Designing a minibinder against a copper chaperone: a worked example

The target is the copper chaperone PCu(A)C from Spirochaetia.

Target sequence: MRRNFLTLLLWITSCSLCCTPGTIEVDDAYMPTPLNTRAAAVYLRITNNSELGAILTGGRADIASRVEVHRTEELEGLVKMKRLSETLVPAGDTVEFRPGALHLMLLDLNRIPEPGTEIELTLTFKHQPDRVIKIPVVSPQDALK

Starting binder: QEESENYVLVTVPAELIKTKEQLLLLAENYGGPVKPFDEDDDDDGLFSIRKLDGDEDENGLTTYIIESVEEEEEEQ

The two are predicted to dock like this:
Amino acid sequence: MRRNFLTLLLWITSCSLCCTPGTIEVDDAYMPTPLNTRAAAVYLRITNNSELGAILTGGRADIASRVEVHRTEELEGLVKMKRLSETLVPAGDTVEFRPGALHLMLLDLNRIPEPGTEIELTLTFKHQPDRVIKIPVVSPQDALK
Amino acid sequence: QEESENYVLVTVPAELIKTKEQLLLLAENYGGPVKPFDEDDDDDGLFSIRKLDGDEDENGLTTYIIESVEEEEEEQ
Repeated sequence: MRRNFLTLLLWITSCSLCCTPGTIEVDDAYMPTPLNTRAAAVYLRITNNSELGAILTGGRADIASRVEVHRTEELEGLVKMKRLSETLVPAGDTVEFRPGALHLMLLDLNRIPEPGTEIELTLTFKHQPDRVIKIPVVSPQDALK
Repeated sequence: QEESENYVLVTVPAELIKTKEQLLLLAENYGGPVKPFDEDDDDDGLFSIRKLDGDEDENGLTTYIIESVEEEEEEQ
């Protein structure tokens, strides 16, 4: 009885390691209040806990006409931003969207959101469902802290 | 904050801009819209960002100028 009980317990413990379907997780999201309605940046962190690579293609938001993924390059105060049509988030990996690197750009906004509010952003992926997230809007001063 | 067709002036407490990342946050959030993005062009914008004249003022504020820059494509 004891040997069989302990063997069963070990098998139950081993079975607790079965694969749990992973998800795309987004955290550390924020949007500094834009100066005008032409463009606003969103910074965030995407973690792909699934077993398949995810290809981010951009997004949509009710406050903007377009949402694009951009990459910044800088040398000696000269700043270049390039649009990326596809951004890979490898399986089991994290991609950070931070100032001076990757970021989302909301273009042609219909209003300027106030600090302390939220906007809704839908992230779009090539072969995965859309992901809806809430983005806190912060003052530029608070974003710099 | 001051805006015109060709540049943006951004005045912030000097202590808030200590890293390149913080400086590029200003450029991405205040400079990028100076030149309209062209959906058919992979290059969505070229900007310069620099301090205006010297260090912080008597109130501890620093002003940056962000200007749209035209990329030169001359051969040779």

Every structure and every binding outcome described here is computed; none has been measured.

Round 1. The mutations are D to P at position 42 and S to E at position 48. Predicted binding is unchanged, so the starting design remains the parent, meaning the best design so far. D42 sits in a loop and pairs backbone to backbone with the target's R83; P42 loses that bond and only grazes the target's K80. On the neighboring strand, S48 makes slight contact with the target's G77 and L78, while E48 packs against L78. One contact goes and another arrives, which may be why the two designs come out level.

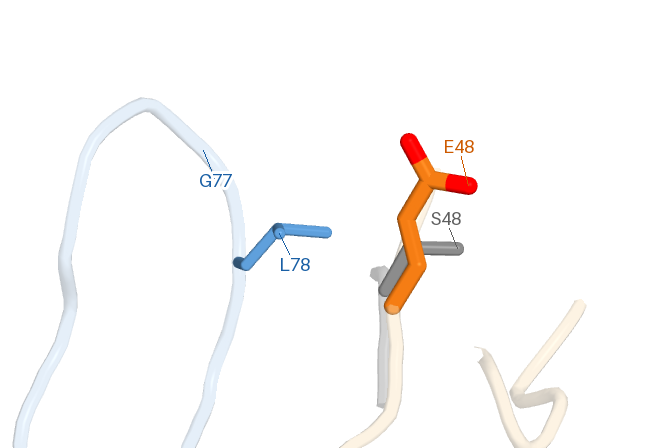
S48E, with the old side chain in gray, the new one in orange and the target's G77 and L78 in blue. Dashes in these pictures mark polar contacts in a single prediction; the text follows the consensus of the predictions, so the two can differ.

Round 2. A single mutation, K to A at position 35, is tried in a loop. By the model, the new design is more likely to bind, and it becomes the parent. Neither K35 nor A35 has a lasting contact with the target. The one recorded gain is elsewhere, where the binder's F47 now packs on the target's V79. Because the mutation stands alone, the improvement belongs to it, but the contacts don't show how it arises.

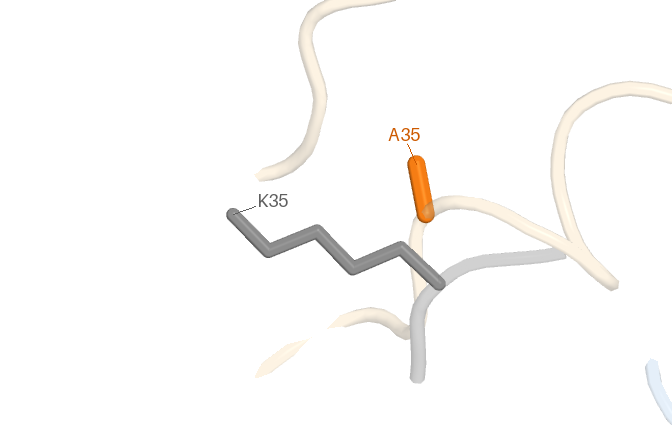
K35A, with no target residue close enough to be drawn.

Round 3. Two mutations come together: N to V at position 29 and D to Y at position 44. Predicted affinity increases, and the pair is carried forward into the new parent. On the helix, N29 packs on the target's P32 and hydrogen-bonds to its Y43; V29 keeps only the packing. On the strand, D44 lies close to the target's E68, a like charge, and packs on R83. Y44 instead hydrogen-bonds to E68 and packs on H70 and M81, keeping its backbone pairing with M81. Relief of the clash between negative charges probably helps, though the pair doesn't show how much each mutation contributes.

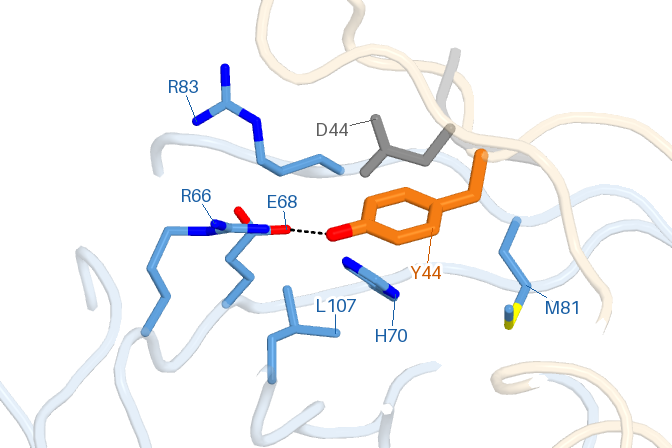
D44Y, beside the target's E68, H70, M81 and R83.

Round 4. The mutations are I to F at position 17 and E to A at position 21. Computed binding goes down sharply, and the parent stays. I17, in the loop before the helix, packs on the target's L144, whereas F17 packs on P140 instead. E21, on the helix, forms a salt bridge with the target's R98 and packs on P99; A21 has no charge and merely brushes P99. Losing the partner for R98 is a likely part of the cost, but the larger ring at 17 changes at the same time.

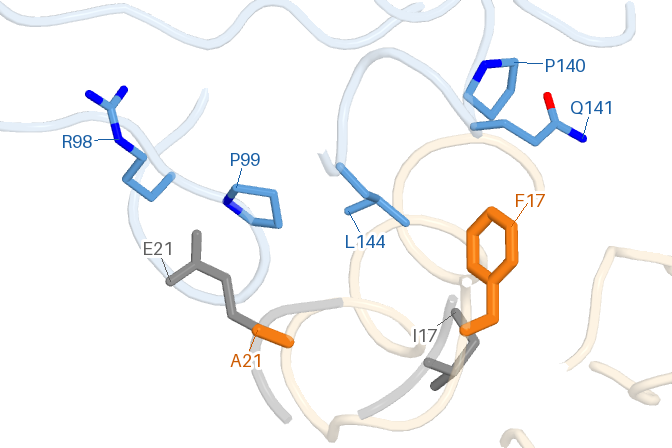
E21A and I17F, with the target's R98, P99, P140 and L144.

Round 5. Here E becomes D at position 28 and I becomes M at position 49. The pair is predicted to weaken binding greatly, so it is dropped. On the helix, D28 keeps the side-chain hydrogen bonds to the target's Y43 and T72 and to the backbone of G100, along with packing on H103, but loses the packing on P99. On the strand, M49 keeps the backbone pairing with the target's G77 and loses the packing there. Aspartate is shorter than glutamate, which may explain the lost contact with P99; the size of the fall is harder to account for.

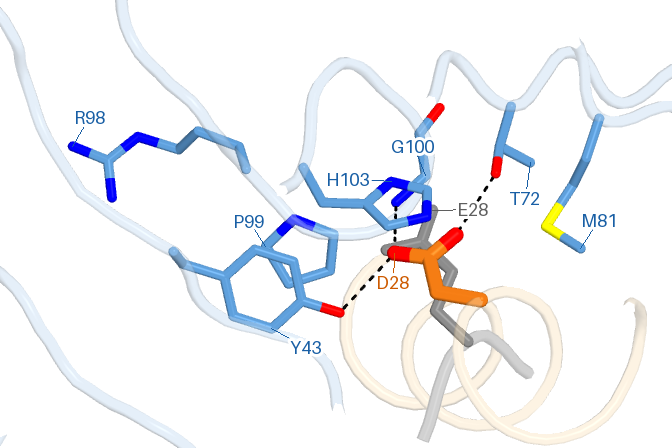
E28D, near the target's Y43, T72, P99, G100 and H103.

Round 6. The next pair is Q to R at position 1 and L to V at position 16. By the model, this design is far less likely to bind, and the parent is kept. Position 1, at the loose start of the chain, has only slight contact with the target's L35 before the change, and with L35 and P140 after it. L16 packs on the target's Q141 and L144, while V16 reaches only L144. Valine's smaller side chain plausibly leaves that surface less well covered, although the arginine cannot be ruled out as a cause.

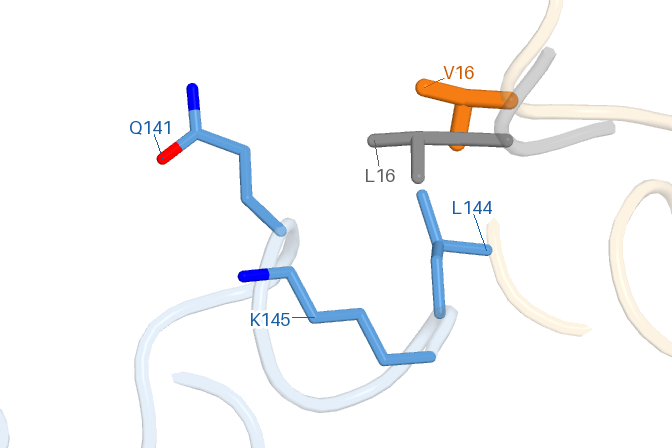
L16V, beside the target's Q141 and L144.

Round 7. Two helix positions change, L to F at 26 and V to K at 29. Predicted binding is greatly reduced, and the parent stands. L26 has only light contact with the target's L144, and V29 packs on P32. After the mutations, the model cannot place either F26 or K29 with confidence, so there are no new contacts to interpret. A charged lysine is a poor match for the nonpolar P32, which may contribute.

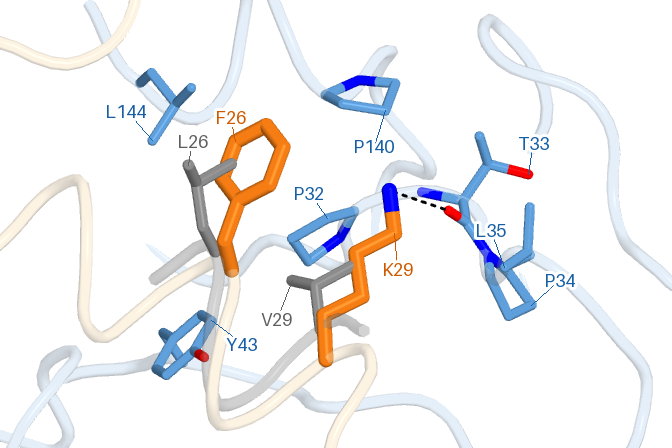
V29K and L26F, near the target's P32, P140 and L144.

Round 8. Both mutations add aromatic rings to the helix: L to F at position 24 and L to Y at position 26. The result is a large predicted loss of affinity, and neither is kept. F24 touches more of the target than L24 did, adding T72, V79 and P99 to E74 and G100. Y26 packs on the target's P140. Meanwhile the binder's V8 loses its packing on L35, and L16 and I17 lose theirs on L144. The bulkier side chains may gain their own contacts at the expense of their neighbors'.

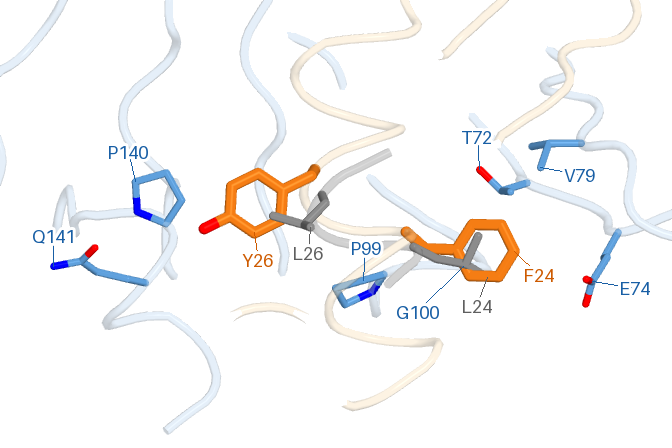
L24F and L26Y, with the target's T72, E74, V79, P99, G100 and P140.

Round 9. V becomes Q at position 29, and Y goes back to D at position 44. Computed binding falls a long way, leaving the parent in place. Q29 still packs on the target's P32. D44 gains a salt bridge with K80 and packs on K80 and K82, but the contacts Y44 made with E68, H70 and M81 are gone. The binder's E3 also loses its hydrogen bond to N36. The new salt bridge evidently doesn't make up for the rest; losing the aromatic ring at 44 is a reasonable suspect, with Q29 as a second.

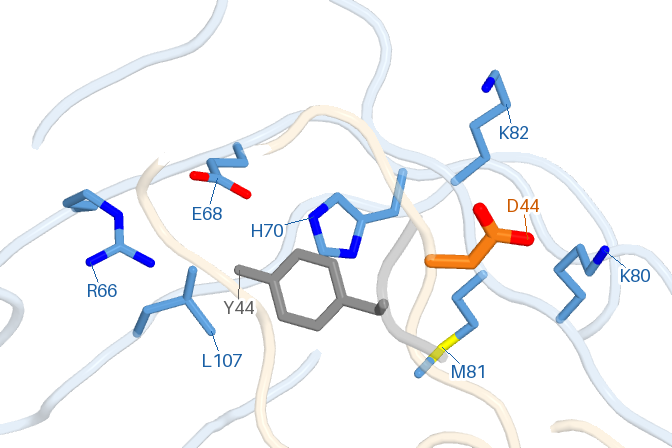
Y44D, among the target's E68, H70, K80, M81 and K82.

Round 10. The mutations are E to N at position 21 and I to D at position 49. The design is predicted to bind much more weakly, and the parent remains. N21 loses the salt bridge with the target's R98 and keeps only a light touch on P99. D49 loses both the backbone pairing with G77 and the packing on it. Asparagine is polar but uncharged, so it cannot replace glutamate opposite R98, and this fits the fall seen with A21. Again, a second mutation shares the blame.

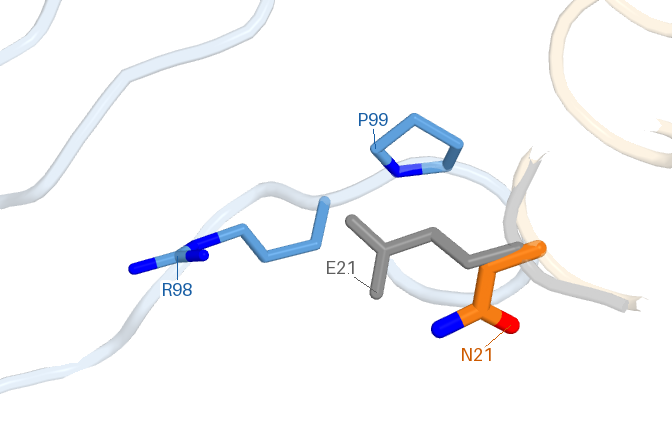
E21N, facing the target's R98 and P99.

Round 11. T is placed at two positions, replacing L at 25 and D at 42. Predicted affinity decreases, and the parent is retained. On the helix, L25 packs on the target's P99, A143 and L144, and T25 loses the A143 contact. In the loop, T42 gives up a salt bridge and a backbone pairing with the target's R83, with no steady contact in return. Threonine is smaller and more polar than leucine, so weaker nonpolar packing is one likely reason, and the lost charge pair is another candidate.

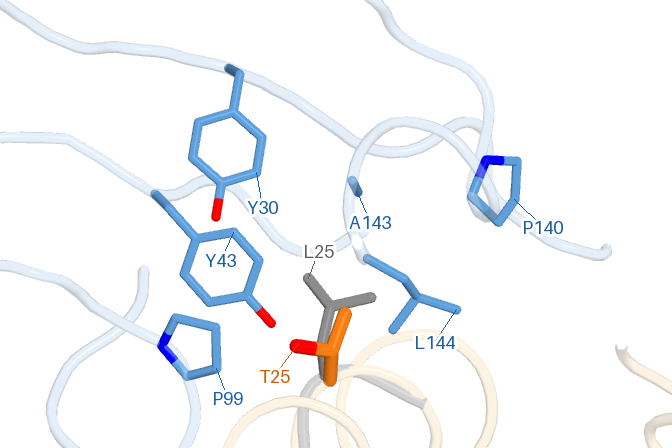
L25T, with the target's P99, A143 and L144.

Round 12. M replaces L at position 16 and Y at position 30. By the model, binding is reduced, so the parent does not change. M16 packs on the target's Q141 and L144 just as L16 did. On the helix, Y30 packs on L35 and P140, while M30 keeps only L35. The loss of the aromatic ring at 30 looks the likelier cause, but the pair doesn't settle it.

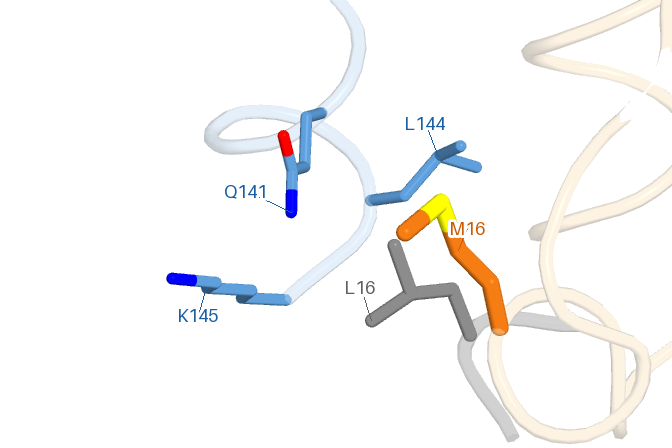
L16M, beside the target's Q141 and L144.

Round 13. One mutation is tried alone, E to S at position 39. Predicted binding stays level, and the parent is kept. This loop residue has no lasting contact with the target in either form. Some contacts shift nearby: the binder's Y44 leaves H70 and E68 and packs on K80, while K20 packs on E74. These gains and losses appear to cancel.

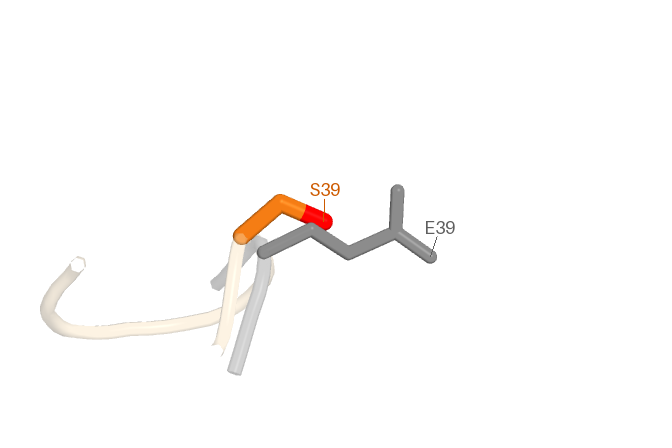
E39S, with no target residue close enough to be drawn.

Round 14. Two glycines are replaced, G to D at position 32 and G to N at position 45. Predicted binding is weaker, and the parent holds. At the end of the helix, G32 only grazes the target's A39, whereas D32 packs on M105. On the strand, N45 gains a backbone pairing with the target's M81. Elsewhere the binder's V8 and P33 lose their packing on L35. Setting a charged aspartate against nonpolar M105 is a plausible cost.

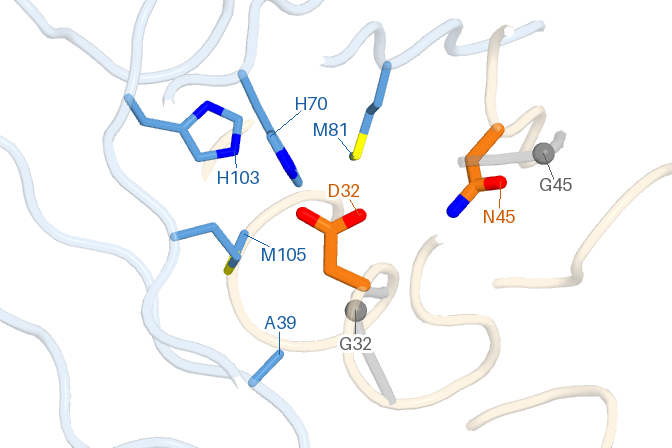
G32D and G45N, near the target's A39, M81 and M105.

Round 15. The mutations are P to A at position 33 and G to T at position 45. The model now ranks the design as more likely to bind, and both mutations join the parent. P33 packs on the target's L35 and N36, with its backbone bonded to R38; A33 keeps L35, and its backbone bonds to N36 instead. T45 pairs with M81 through the backbone. N45 made that same pairing in a design that lost ground, so the bond alone cannot explain the gain, and the two mutations are not separated.

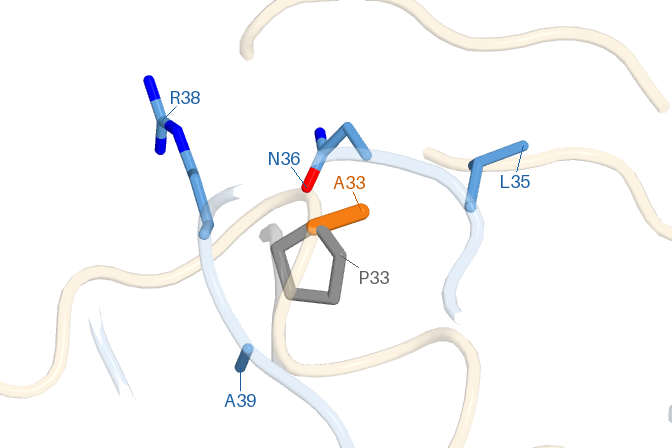
P33A, with the target's L35, N36 and R38.

Round 16. K is introduced twice on the helix, replacing L at position 25 and E at position 28. Computed binding goes down, and the parent stays. K25 loses the packing on the target's A143, though its side chain hydrogen-bonds to the backbone of K145. K28 gives up the bonds to Y43, T72 and the backbone of G100, and forms a salt bridge with E74 instead. The binder's K20 loses its own salt bridge with E74, and the whole pose shifts. Reversing the charge at 28 probably costs more than the new bridge returns.

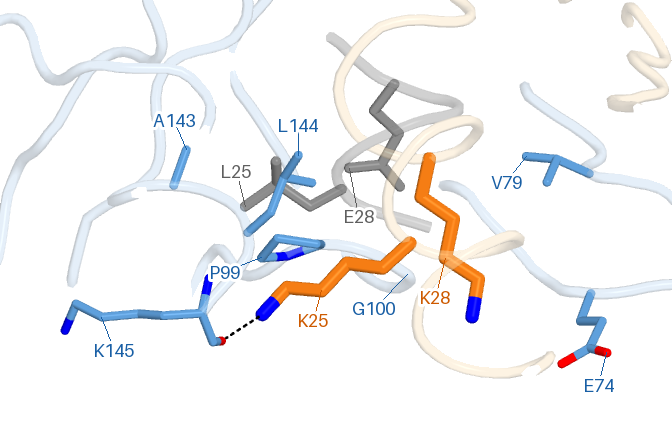
E28K and L25K, with the target's E74, G100, A143, L144 and K145.

Round 17. The mutations are I to D at position 17 and V to M at position 29. Predicted binding drops heavily, and the parent is unchanged. D17 loses the packing on the target's L144 and finds no steady contact. M29 packs on P32, as V29 did, and also on P140. A charged side chain is poorly suited to nonpolar L144, so D17 is the likelier source of the loss.

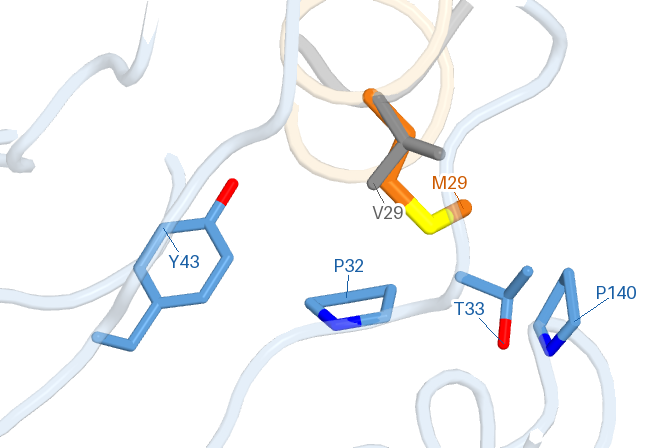
V29M, beside the target's P32 and P140.

The best design is therefore the parent from round 15, which carries K35A, N29V, D44Y, P33A and G45T. It is predicted to bind far better than the starting design.

Final binder: QEESENYVLVTVPAELIKTKEQLLLLAEVYGGAVAPFDEDDDDYTLFSIRKLDGDEDENGLTTYIIESVEEEEEEQ

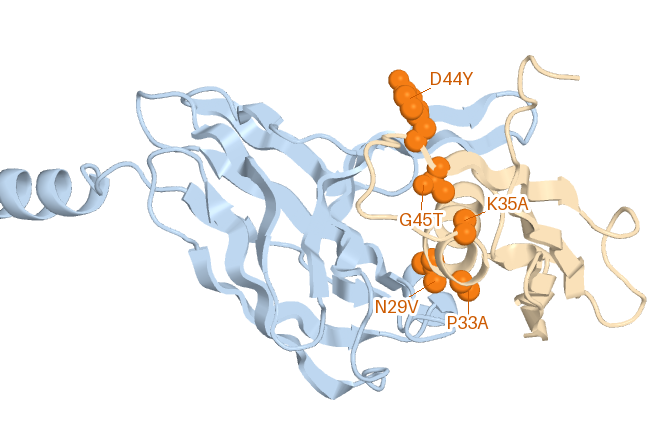
The whole final complex, with the target in pale blue, the binder in pale orange and the side chains that differ from the start as orange spheres.

What this target wants from a binder

The predictions favor a helix with a nonpolar face and a few well-placed charges. Binder positions 16, 17 and 25 meet the target's L144 and its surroundings, and leucine, isoleucine and leucine serve best there among the residues tried. Position 29, against P32, favors valine: lysine, glutamine and methionine all appear in designs that fell, though always with a partner mutation. Positions 24 and 26 are best left as leucine, since added rings came with large losses.

Glutamate suits position 21, opposite R98, and position 28, near Y43, T72 and G100. Every replacement tried at either position came with a loss, and none was tested alone.

On the strand, tyrosine at 44 looks better than aspartate, which sits near E68 in the starting design. Threonine at 45 belongs to an improved design, and isoleucine at 49 is worth keeping. Alanine at 35 is the one gain isolated to a single mutation, even though its contacts don't explain it. Position 39 tolerates serine.

What to avoid, then, is charge against the nonpolar patches, extra bulk on the packed helix, and the loss of the glutamates at 21 and 28. Most of these lessons rest on paired mutations, so single changes would be the natural way to test them.